# Mutating a minibinder against the flagellar secretion chaperone FliS

The target is the flagellar secretion chaperone FliS.

Target sequence: MFTARAGIAQYQQVGNQSVTYADPWQLIGMLFDGALDRVAQARHAMQIGQIAVKGERIGKAISILEGLRGSLNHELDPQFAGNLDALYEYMQRRLLEASLHNAEQALDEVARLLRELKSGWDAIPQEARDVGRHQAEQRGTHD

Starting binder: DEDEDETEDEREERRRARRTVRFFLHFVRAAKRIAKEDPLAARIVAFVIGAYKEEVRELLRTDPKLRRLVKRVFREARKAHEEELRQ

A model of the two together, with the target as the first chain:
Amino acid sequence: MFTARAGIAQYQQVGNQSVTYADPWQLIGMLFDGALDRVAQARHAMQIGQIAVKGERIGKAISILEGLRGSLNHELDPQFAGNLDALYEYMQRRLLEASLHNAEQALDEVARLLRELKSGWDAIPQEARDVGRHQAEQRGTHD
Amino acid sequence: DEDEDETEDEREERRRARRTVRFFLHFVRAAKRIAKEDPLAARIVAFVIGAYKEEVRELLRTDPKLRRLVKRVFREARKAHEEELRQ
Repeated sequence: MFTARAGIAQYQQVGNQSVTYADPWQLIGMLFDGALDRVAQARHAMQIGQIAVKGERIGKAISILEGLRGSLNHELDPQFAGNLDALYEYMQRRLLEASLHNAEQALDEVARLLRELKSGWDAIPQEARDVGRHQAEQRGTHD
Repeated sequence: DEDEDETEDEREERRRARRTVRFFLHFVRAAKRIAKEDPLAARIVAFVIGAYKEEVRELLRTDPKLRRLVKRVFREARKAHEEELRQ
């Protein structure tokens, strides 16, 4: 199904049991981290004049955001999902501006927004995310 | 870089982006608080972001408790967000 294919496909290529070990919660967090990594790498490439590397890293970040957009569930609360979609789209436009104009501030803004989203995503205890593994002792959950 | 002098439309888009992130954080906090009573509330965050999309469609059709839980989490998130905006 799994319209986040552009951003998740490589994680699902782990043999014939990718569905069994893939934690969708963990996969989304990895997409946030992947986008953050590419933005940081693009920022560095921009500072040292590596134009081709900058463009490639920004393109990757845009692709990851497209995967996040495609994965959104609009059925639970269409307004909130639409707002998240617009947020991701805003980030994609800022990334393009950064690439076209060497705008470091646009990269920094996208990184800040992604870090805030990631911090919220990581704040949920692990045992709550793994419903099938919900034991009486919750293994000292972390945020 | 000569475009760093933002238009009003661009400022509005930035404000909307910030409000969306802040609402997301309130949404996560509400889900986390309610999860102390019903752990399924924590998974609602993943449901919105797109994890478990197929399971969510089926559960919403067949589980009125899930539908009420979703409404509760969003209501609490909206309340907290509106309180923040009044400051």

Every structure and every change in binding described here comes from prediction, not from measurement.

## Ala42 to Pro

Changing the binder's Ala42 to Pro leaves predicted binding about the same. Both small side chains rest against the target's Ala128, so the second binder helix appears to tolerate proline here. The starting design remains the baseline.

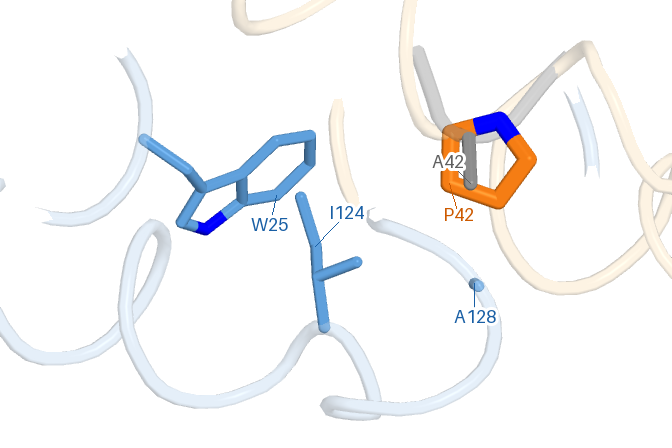
Ala42 to Pro near Trp25, Ile124 and Ala128, with the old side chain gray, the new one orange and target residues blue. Only one of the repeated predictions is pictured each time, with dashes for its possible hydrogen bonds; the discussion ignores those that don't recur across predictions.

## Phe24 to Arg

Phe24 to Arg is predicted to destabilize the complex severely, and the mutant cannot be placed reliably on FliS. In the baseline, this ring extends from the first binder helix to the target's Phe80, Leu117 and Gly120. Burying a charge in such a nonpolar spot is probably too costly.

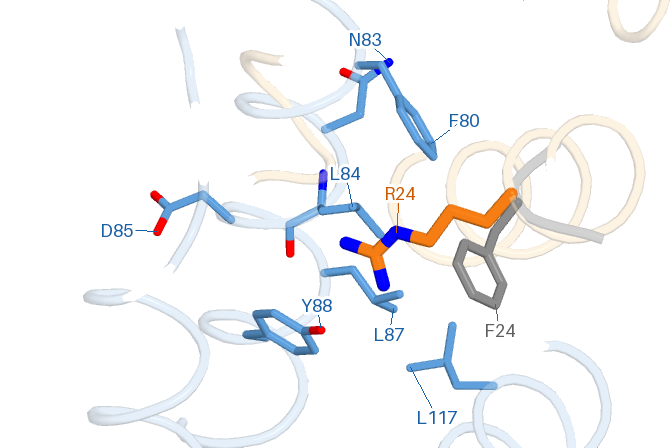
Phe24 to Arg, overlaid on the baseline pose, near the target's Phe80, Leu84, Leu87 and Leu117.

## Pro39 to Gln, Glu54 to Met and Val70 to Phe

This mutant scores below the baseline. Binder residue 39 still only grazes the target's Ala128, residue 54 still has no lasting partner, and Phe70 meets the target's Leu76 as valine did. The binder shifts position, but the contacts don't reveal which mutation is responsible.

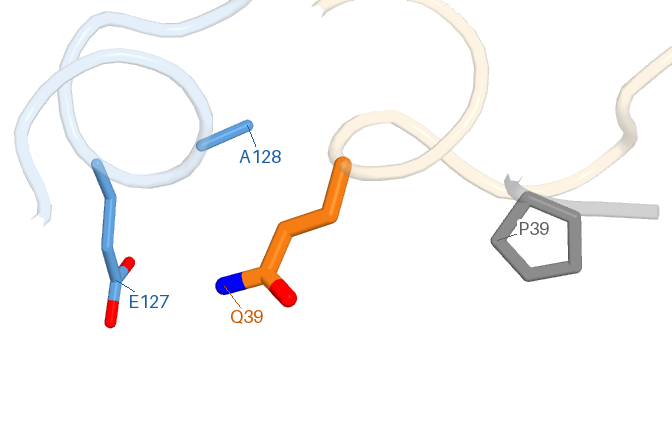
Pro39 to Gln beside the target's Glu127 and Ala128, with the old binder overlaid on the new pose.

## Lys32 to Leu, Leu40 to Ala and Arg43 to Val

Together these make little difference to predicted binding, and the baseline stays. The binder's Lys32 hydrogen-bonds to the backbone of the target's Ala123 and lies against Pro125, whereas leucine leans on Ile124, plausibly an even trade. Binder positions 40 and 43 have little contact with FliS before or after.

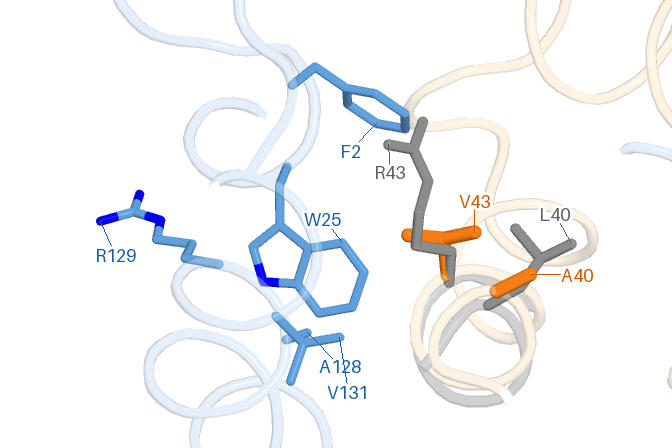
Arg43 to Val and Leu40 to Ala near the target's Trp25, Ala128, Arg129 and Val131.

## Ala17 to Met and Gly50 to Thr

The pair is predicted to bind far worse. The binder's Ala17 touches the target's Tyr90, and methionine also reaches Ala86 and Leu87. Thr50, replacing a loop glycine with little contact, meets the target's Ile28 and Trp121 and forms a backbone hydrogen bond to Ser71.

The binder shifts, however, and despite gains elsewhere its Phe24, Val45 and Val48 lose the target's Gly120, Trp121 and Phe80, respectively. The added bulk may push it out of a better fit.

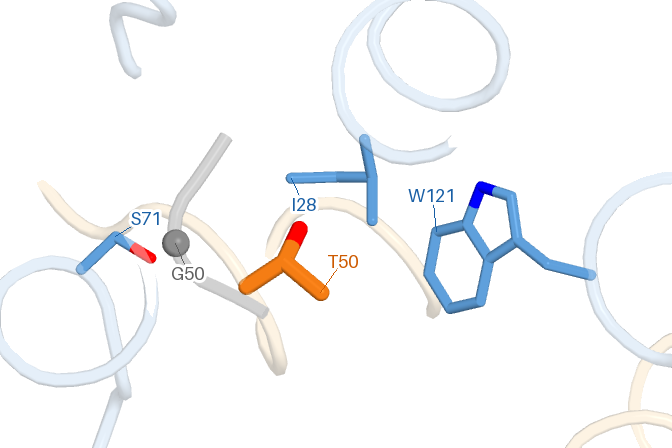
Gly50 to Thr near the target's Ile28, Ser71 and Trp121, with the old binder overlaid on the new pose.

## Arg14 to Lys, Ala17 to Met and Phe47 to Gln

This combination scores far below the baseline. The binder's Arg14 forms a salt bridge with the target's Glu109, albeit close to the like-charged Arg94, and lysine loses that bridge. Gln47 meets the target's Pro24, while Met17 again spreads across Ala86, Leu87 and Tyr90.

The binder shifts and sheds the same contacts as in the previous mutant. That makes the shared Met17 a suspect, though it is not tested alone.

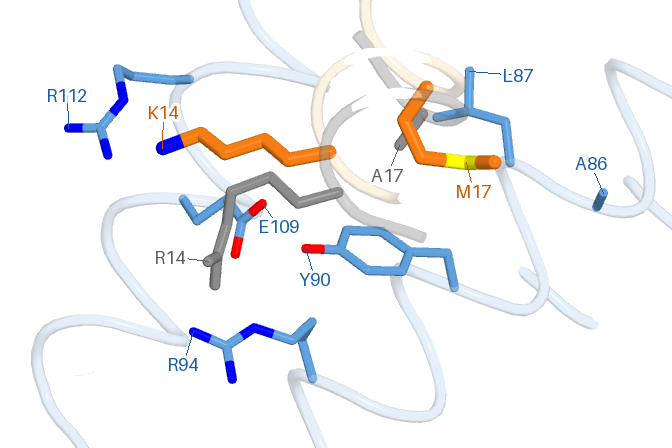
Arg14 to Lys and Ala17 to Met near the target's Leu87, Tyr90, Arg94 and Glu109.

## Glu13 to Met and Ala17 to Leu

These mutations are predicted to destabilize the complex. The binder's Glu13 lies against the target's Tyr90 and pairs with Arg93, and uncharged methionine keeps neither contact. Leu17 reaches the target's Leu87, but the binder's Thr20 loses its hold on that residue. The missing salt bridge, crowding at position 17 or both could explain the drop.

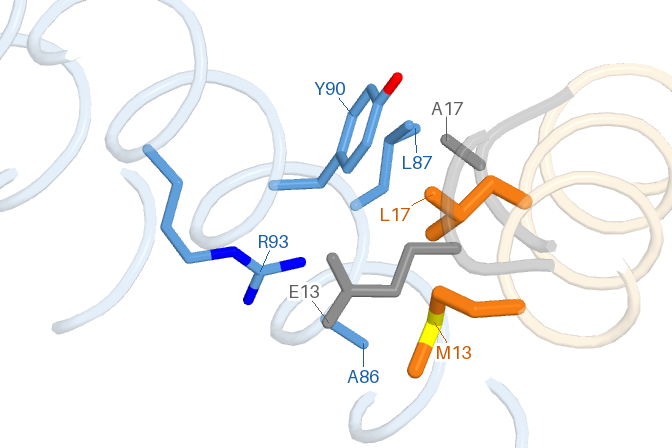
Ala17 to Leu and Glu13 to Met beside the target's Ala86, Leu87, Tyr90 and Arg93.

## Leu40 to Ala, Arg43 to Lys and Val56 to Ala

This mutant is predicted to bind better and becomes the baseline. The binder's Ala40 now brushes the target's Val131, and Lys43 stays loosely beside Trp25. Ala56 gives up valine's contact with the target's Leu76, and the salt bridge from the binder's Arg57 to the target's Glu75 disappears. The contacts don't explain the gain, and no single mutation can take the credit.

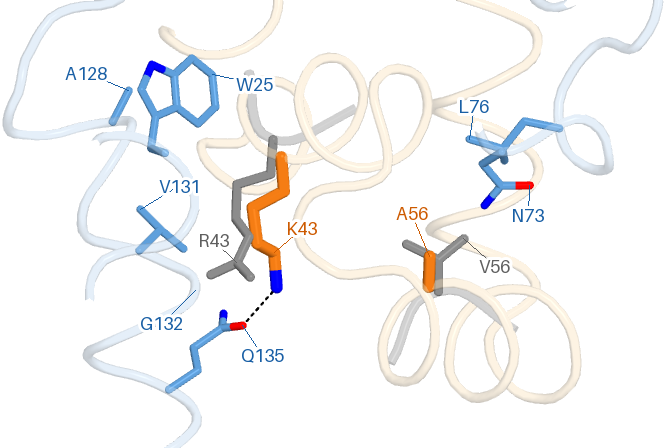
Arg43 to Lys and Val56 to Ala near the target's Trp25, Asn73, Leu76 and Gly132.

## Lys32 to Leu and Ala42 to Pro

The pair is predicted to stabilize the complex, and both mutations join the baseline. The binder's Leu32 loses lysine's hydrogen bond to the target's Ala123 backbone and only skims Ala123, Ile124 and Pro125. Pro42 keeps alanine's contact with the target's Ala128.

Each appeared earlier in a mutant with no clear effect, so the benefit may depend on their pairing or on the updated baseline. The contacts offer no obvious reason.

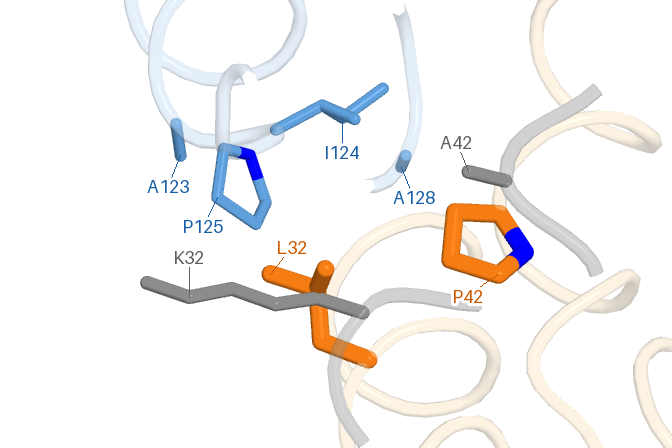
Lys32 to Leu and Ala42 to Pro beside the target's Ala123, Ile124, Pro125 and Ala128.

## Phe24 to Val

With Phe24 changed to Val, the binder scores far below the baseline. Valine still touches the target's Phe80 and Leu117 but no longer reaches Gly120, and the binder's Thr20 loses the target's Leu84. Taken with the arginine result, this suggests the site needs a side chain that is both nonpolar and large enough to fill it.

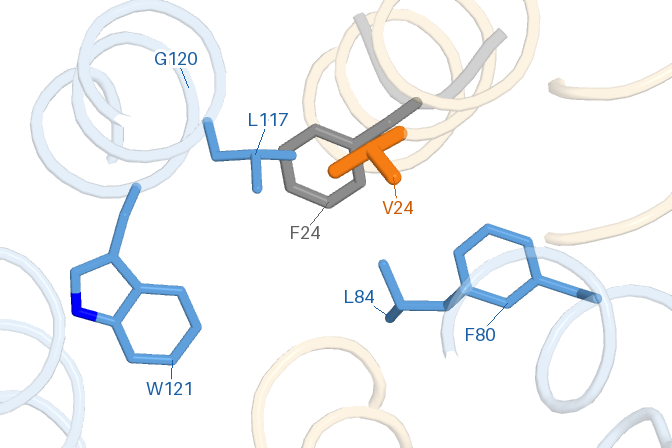
Phe24 to Val among the target's Phe80, Leu84, Leu117, Gly120 and Trp121.

## Ile49 to Leu

Ile49 to Leu is predicted to improve binding and is carried forward. At the end of the second binder helix, leucine keeps the contacts with the target's Ile28 and Trp121 and adds Phe32. Branching farther from the backbone probably lets it fit this hydrophobic pocket better.

Residue 49 gives up its backbone hydrogen bond to the target's Ser71, but the binder's Lys53 gains a bond to the Ser71 backbone. The binder's Lys43 also settles against the target's Trp25.

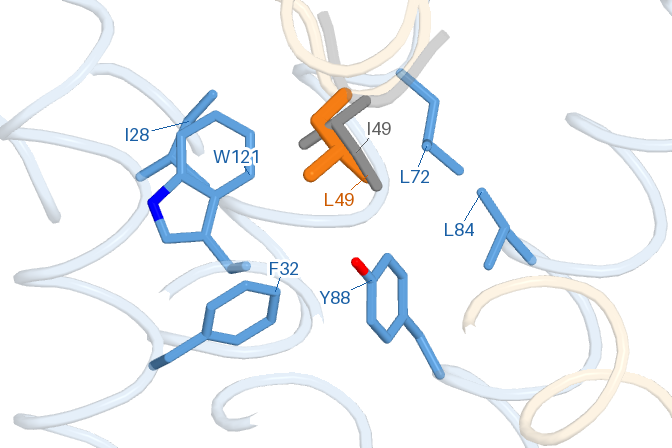
Ile49 to Leu among the target's Ile28, Phe32, Leu72, Tyr88 and Trp121.

## Pro39 to Asn

This mutant is predicted to bind much worse. In the current baseline, Pro39 sits in the loop before the second binder helix and rests on the target's Val131, a contact asparagine loses. The binder's Val28 also leaves the target's Ile124, and its Arg18 approaches the like-charged Arg112. Proline's rigid ring may help hold the neighboring helices in place.

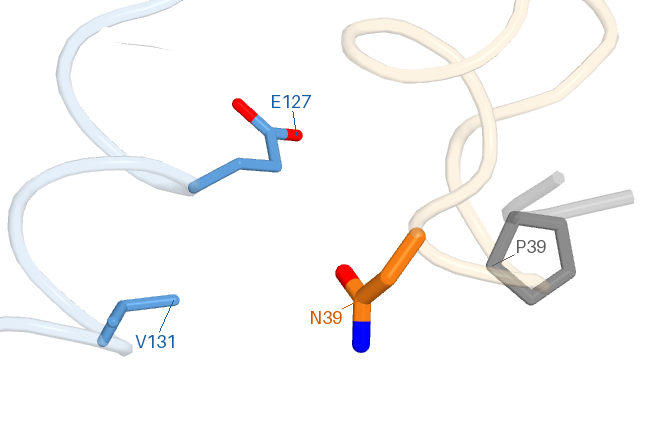
Pro39 to Asn beside the target's Glu127 and Val131.

## Arg16 to Gln, Leu49 to Phe and Gly50 to Arg

These mutations score below the baseline. The binder's Gln16 only brushes the target's Asn83. Phe49 keeps the target's Ile28 and Trp121 but loses Phe32, while Arg50 adds hydrogen bonds to the backbone of Gly70 and Ser71.

Meanwhile the binder's Lys43, Ala46 and Val48 lose the target's Trp25, Trp121 and Leu76, respectively. The new bonds apparently cannot make up for looser packing along the second helix.

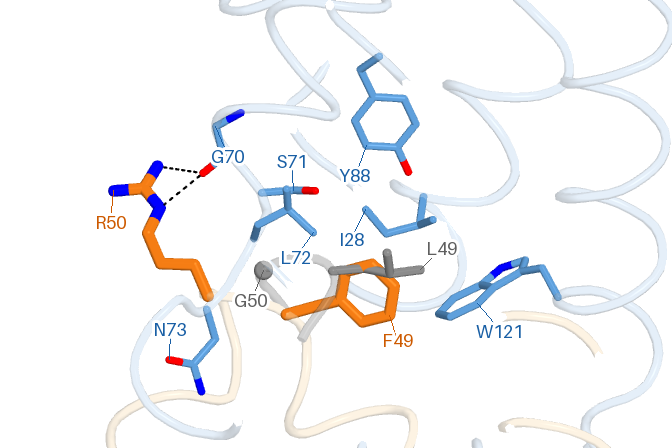
Leu49 to Phe and Gly50 to Arg near the target's Ile28, Gly70, Ser71 and Trp121.

## Lys43 to Arg and Ala51 to Asn

The computed complex is less stable with this pair. The binder's Arg43 has only a glancing contact with the target's Trp25, and Asn51 abandons alanine's place against Pro24. The binder's Ala46 and Lys53 also lose the target's Trp121 and Ser71, respectively. Either mutation might loosen this stretch of the interface.

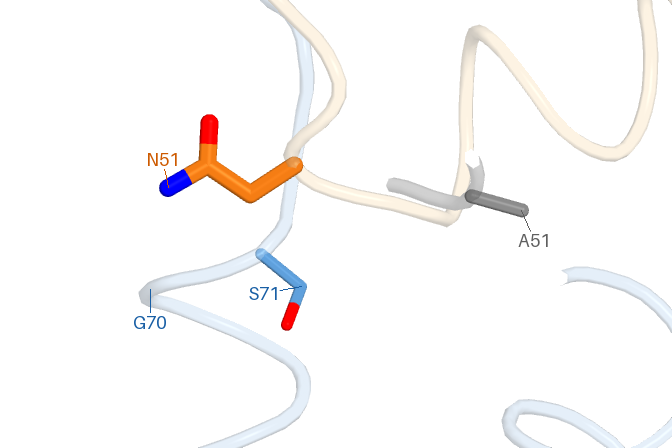
Ala51 to Asn near the target's Gly70 and Ser71, with the old binder overlaid on the new pose.

## Ala46 to Gly, Phe47 to Glu and Leu49 to Ile

This mutant is predicted to bind worse. Without its methyl group, binder residue 46 hardly meets the target's Trp25 and Trp121. Glu47 largely gives up phenylalanine's contact with the target's Leu76, and Ile49 falls short of Phe32. Reversing the favorable leucine mutation likely contributes, and glycine may also weaken the helix.

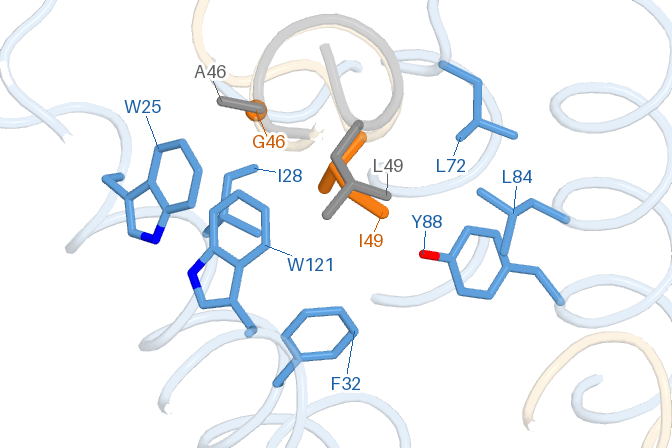
Leu49 to Ile and Ala46 to Gly near the target's Trp25, Ile28, Phe32 and Trp121.

## Phe24 to Glu and Phe74 to Arg

The pair scores far below the baseline, with no dependable binding arrangement. Both original binder rings touch the target's Phe80, with Phe24 also reaching Leu117 and Gly120, and Phe74 reaching Asp77. Given the earlier results at position 24, the glutamate could be enough to explain the loss.

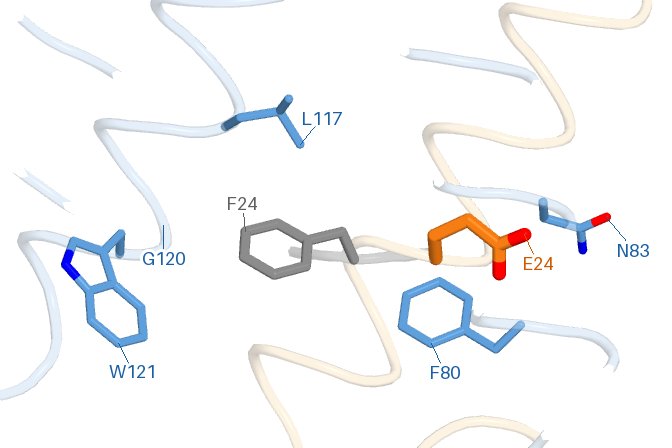
Phe24 to Glu, overlaid on the baseline pose, near the target's Phe80, Leu117, Gly120 and Trp121.

## Phe74 to Asn

Phe74 to Asn leaves predicted binding essentially unchanged and is not kept. In the fourth binder helix, asparagine trades the ring's contacts with the target's Asp77 and Phe80 for a hydrogen bond to Asp77. The binder's Leu66 and Val70 gain contacts nearby, while its Val48 and Arg57 lose some. These changes seem to balance out.

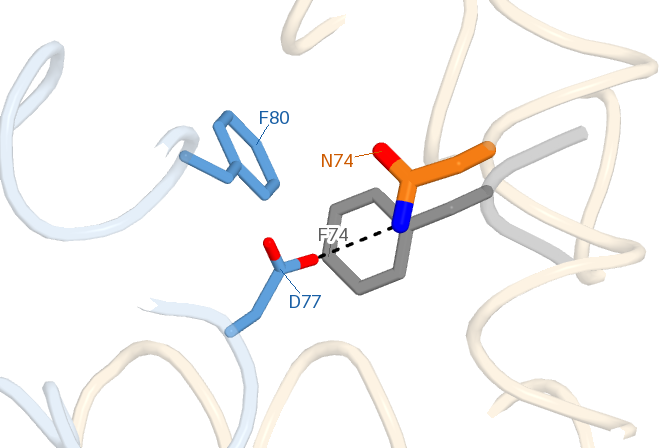
Phe74 to Asn beside the target's Asp77 and Phe80.

## The resulting design

The best design carries Lys32 to Leu, Leu40 to Ala, Ala42 to Pro, Arg43 to Lys, Ile49 to Leu and Val56 to Ala. It is predicted to bind far better than the starting binder, with a confidently modelled interface.

Final binder: DEDEDETEDEREERRRARRTVRFFLHFVRAALRIAKEDPAAPKIVAFVLGAYKEEARELLRTDPKLRRLVKRVFREARKAHEEELRQ

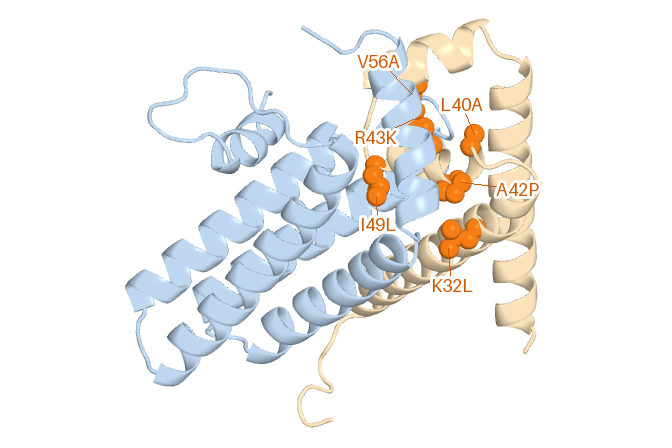
The whole final complex, with FliS pale blue, the binder pale orange and side chains that differ from the start as orange spheres.

## What FliS wants from a binder

The predictions favor well-fitted hydrophobic side chains. Binder position 24 prefers a large nonpolar ring against the target's Phe80, Leu117 and Gly120, and position 49 prefers leucine against Ile28, Phe32 and Trp121. The binder's Pro39, beside the target's Val131, is also worth keeping. Position 74 is more forgiving, accepting phenylalanine or asparagine.

With less certainty, since these changes came in groups, the predictions favor the binder's small Ala17, Ala46, Gly50 and Ala51, along with Lys43 against the target's Trp25 and the pairing of Leu32 with Pro42. They also support keeping the salt bridges from the binder's Glu13 and Arg14 to the target's Arg93 and Glu109.

The changes to avoid are charge or a small side chain at binder position 24, polar replacements for Pro39, and probably bulk at 17 and 50. On this surface, new contacts are a poor bargain for predicted binding when they disturb the packing already there.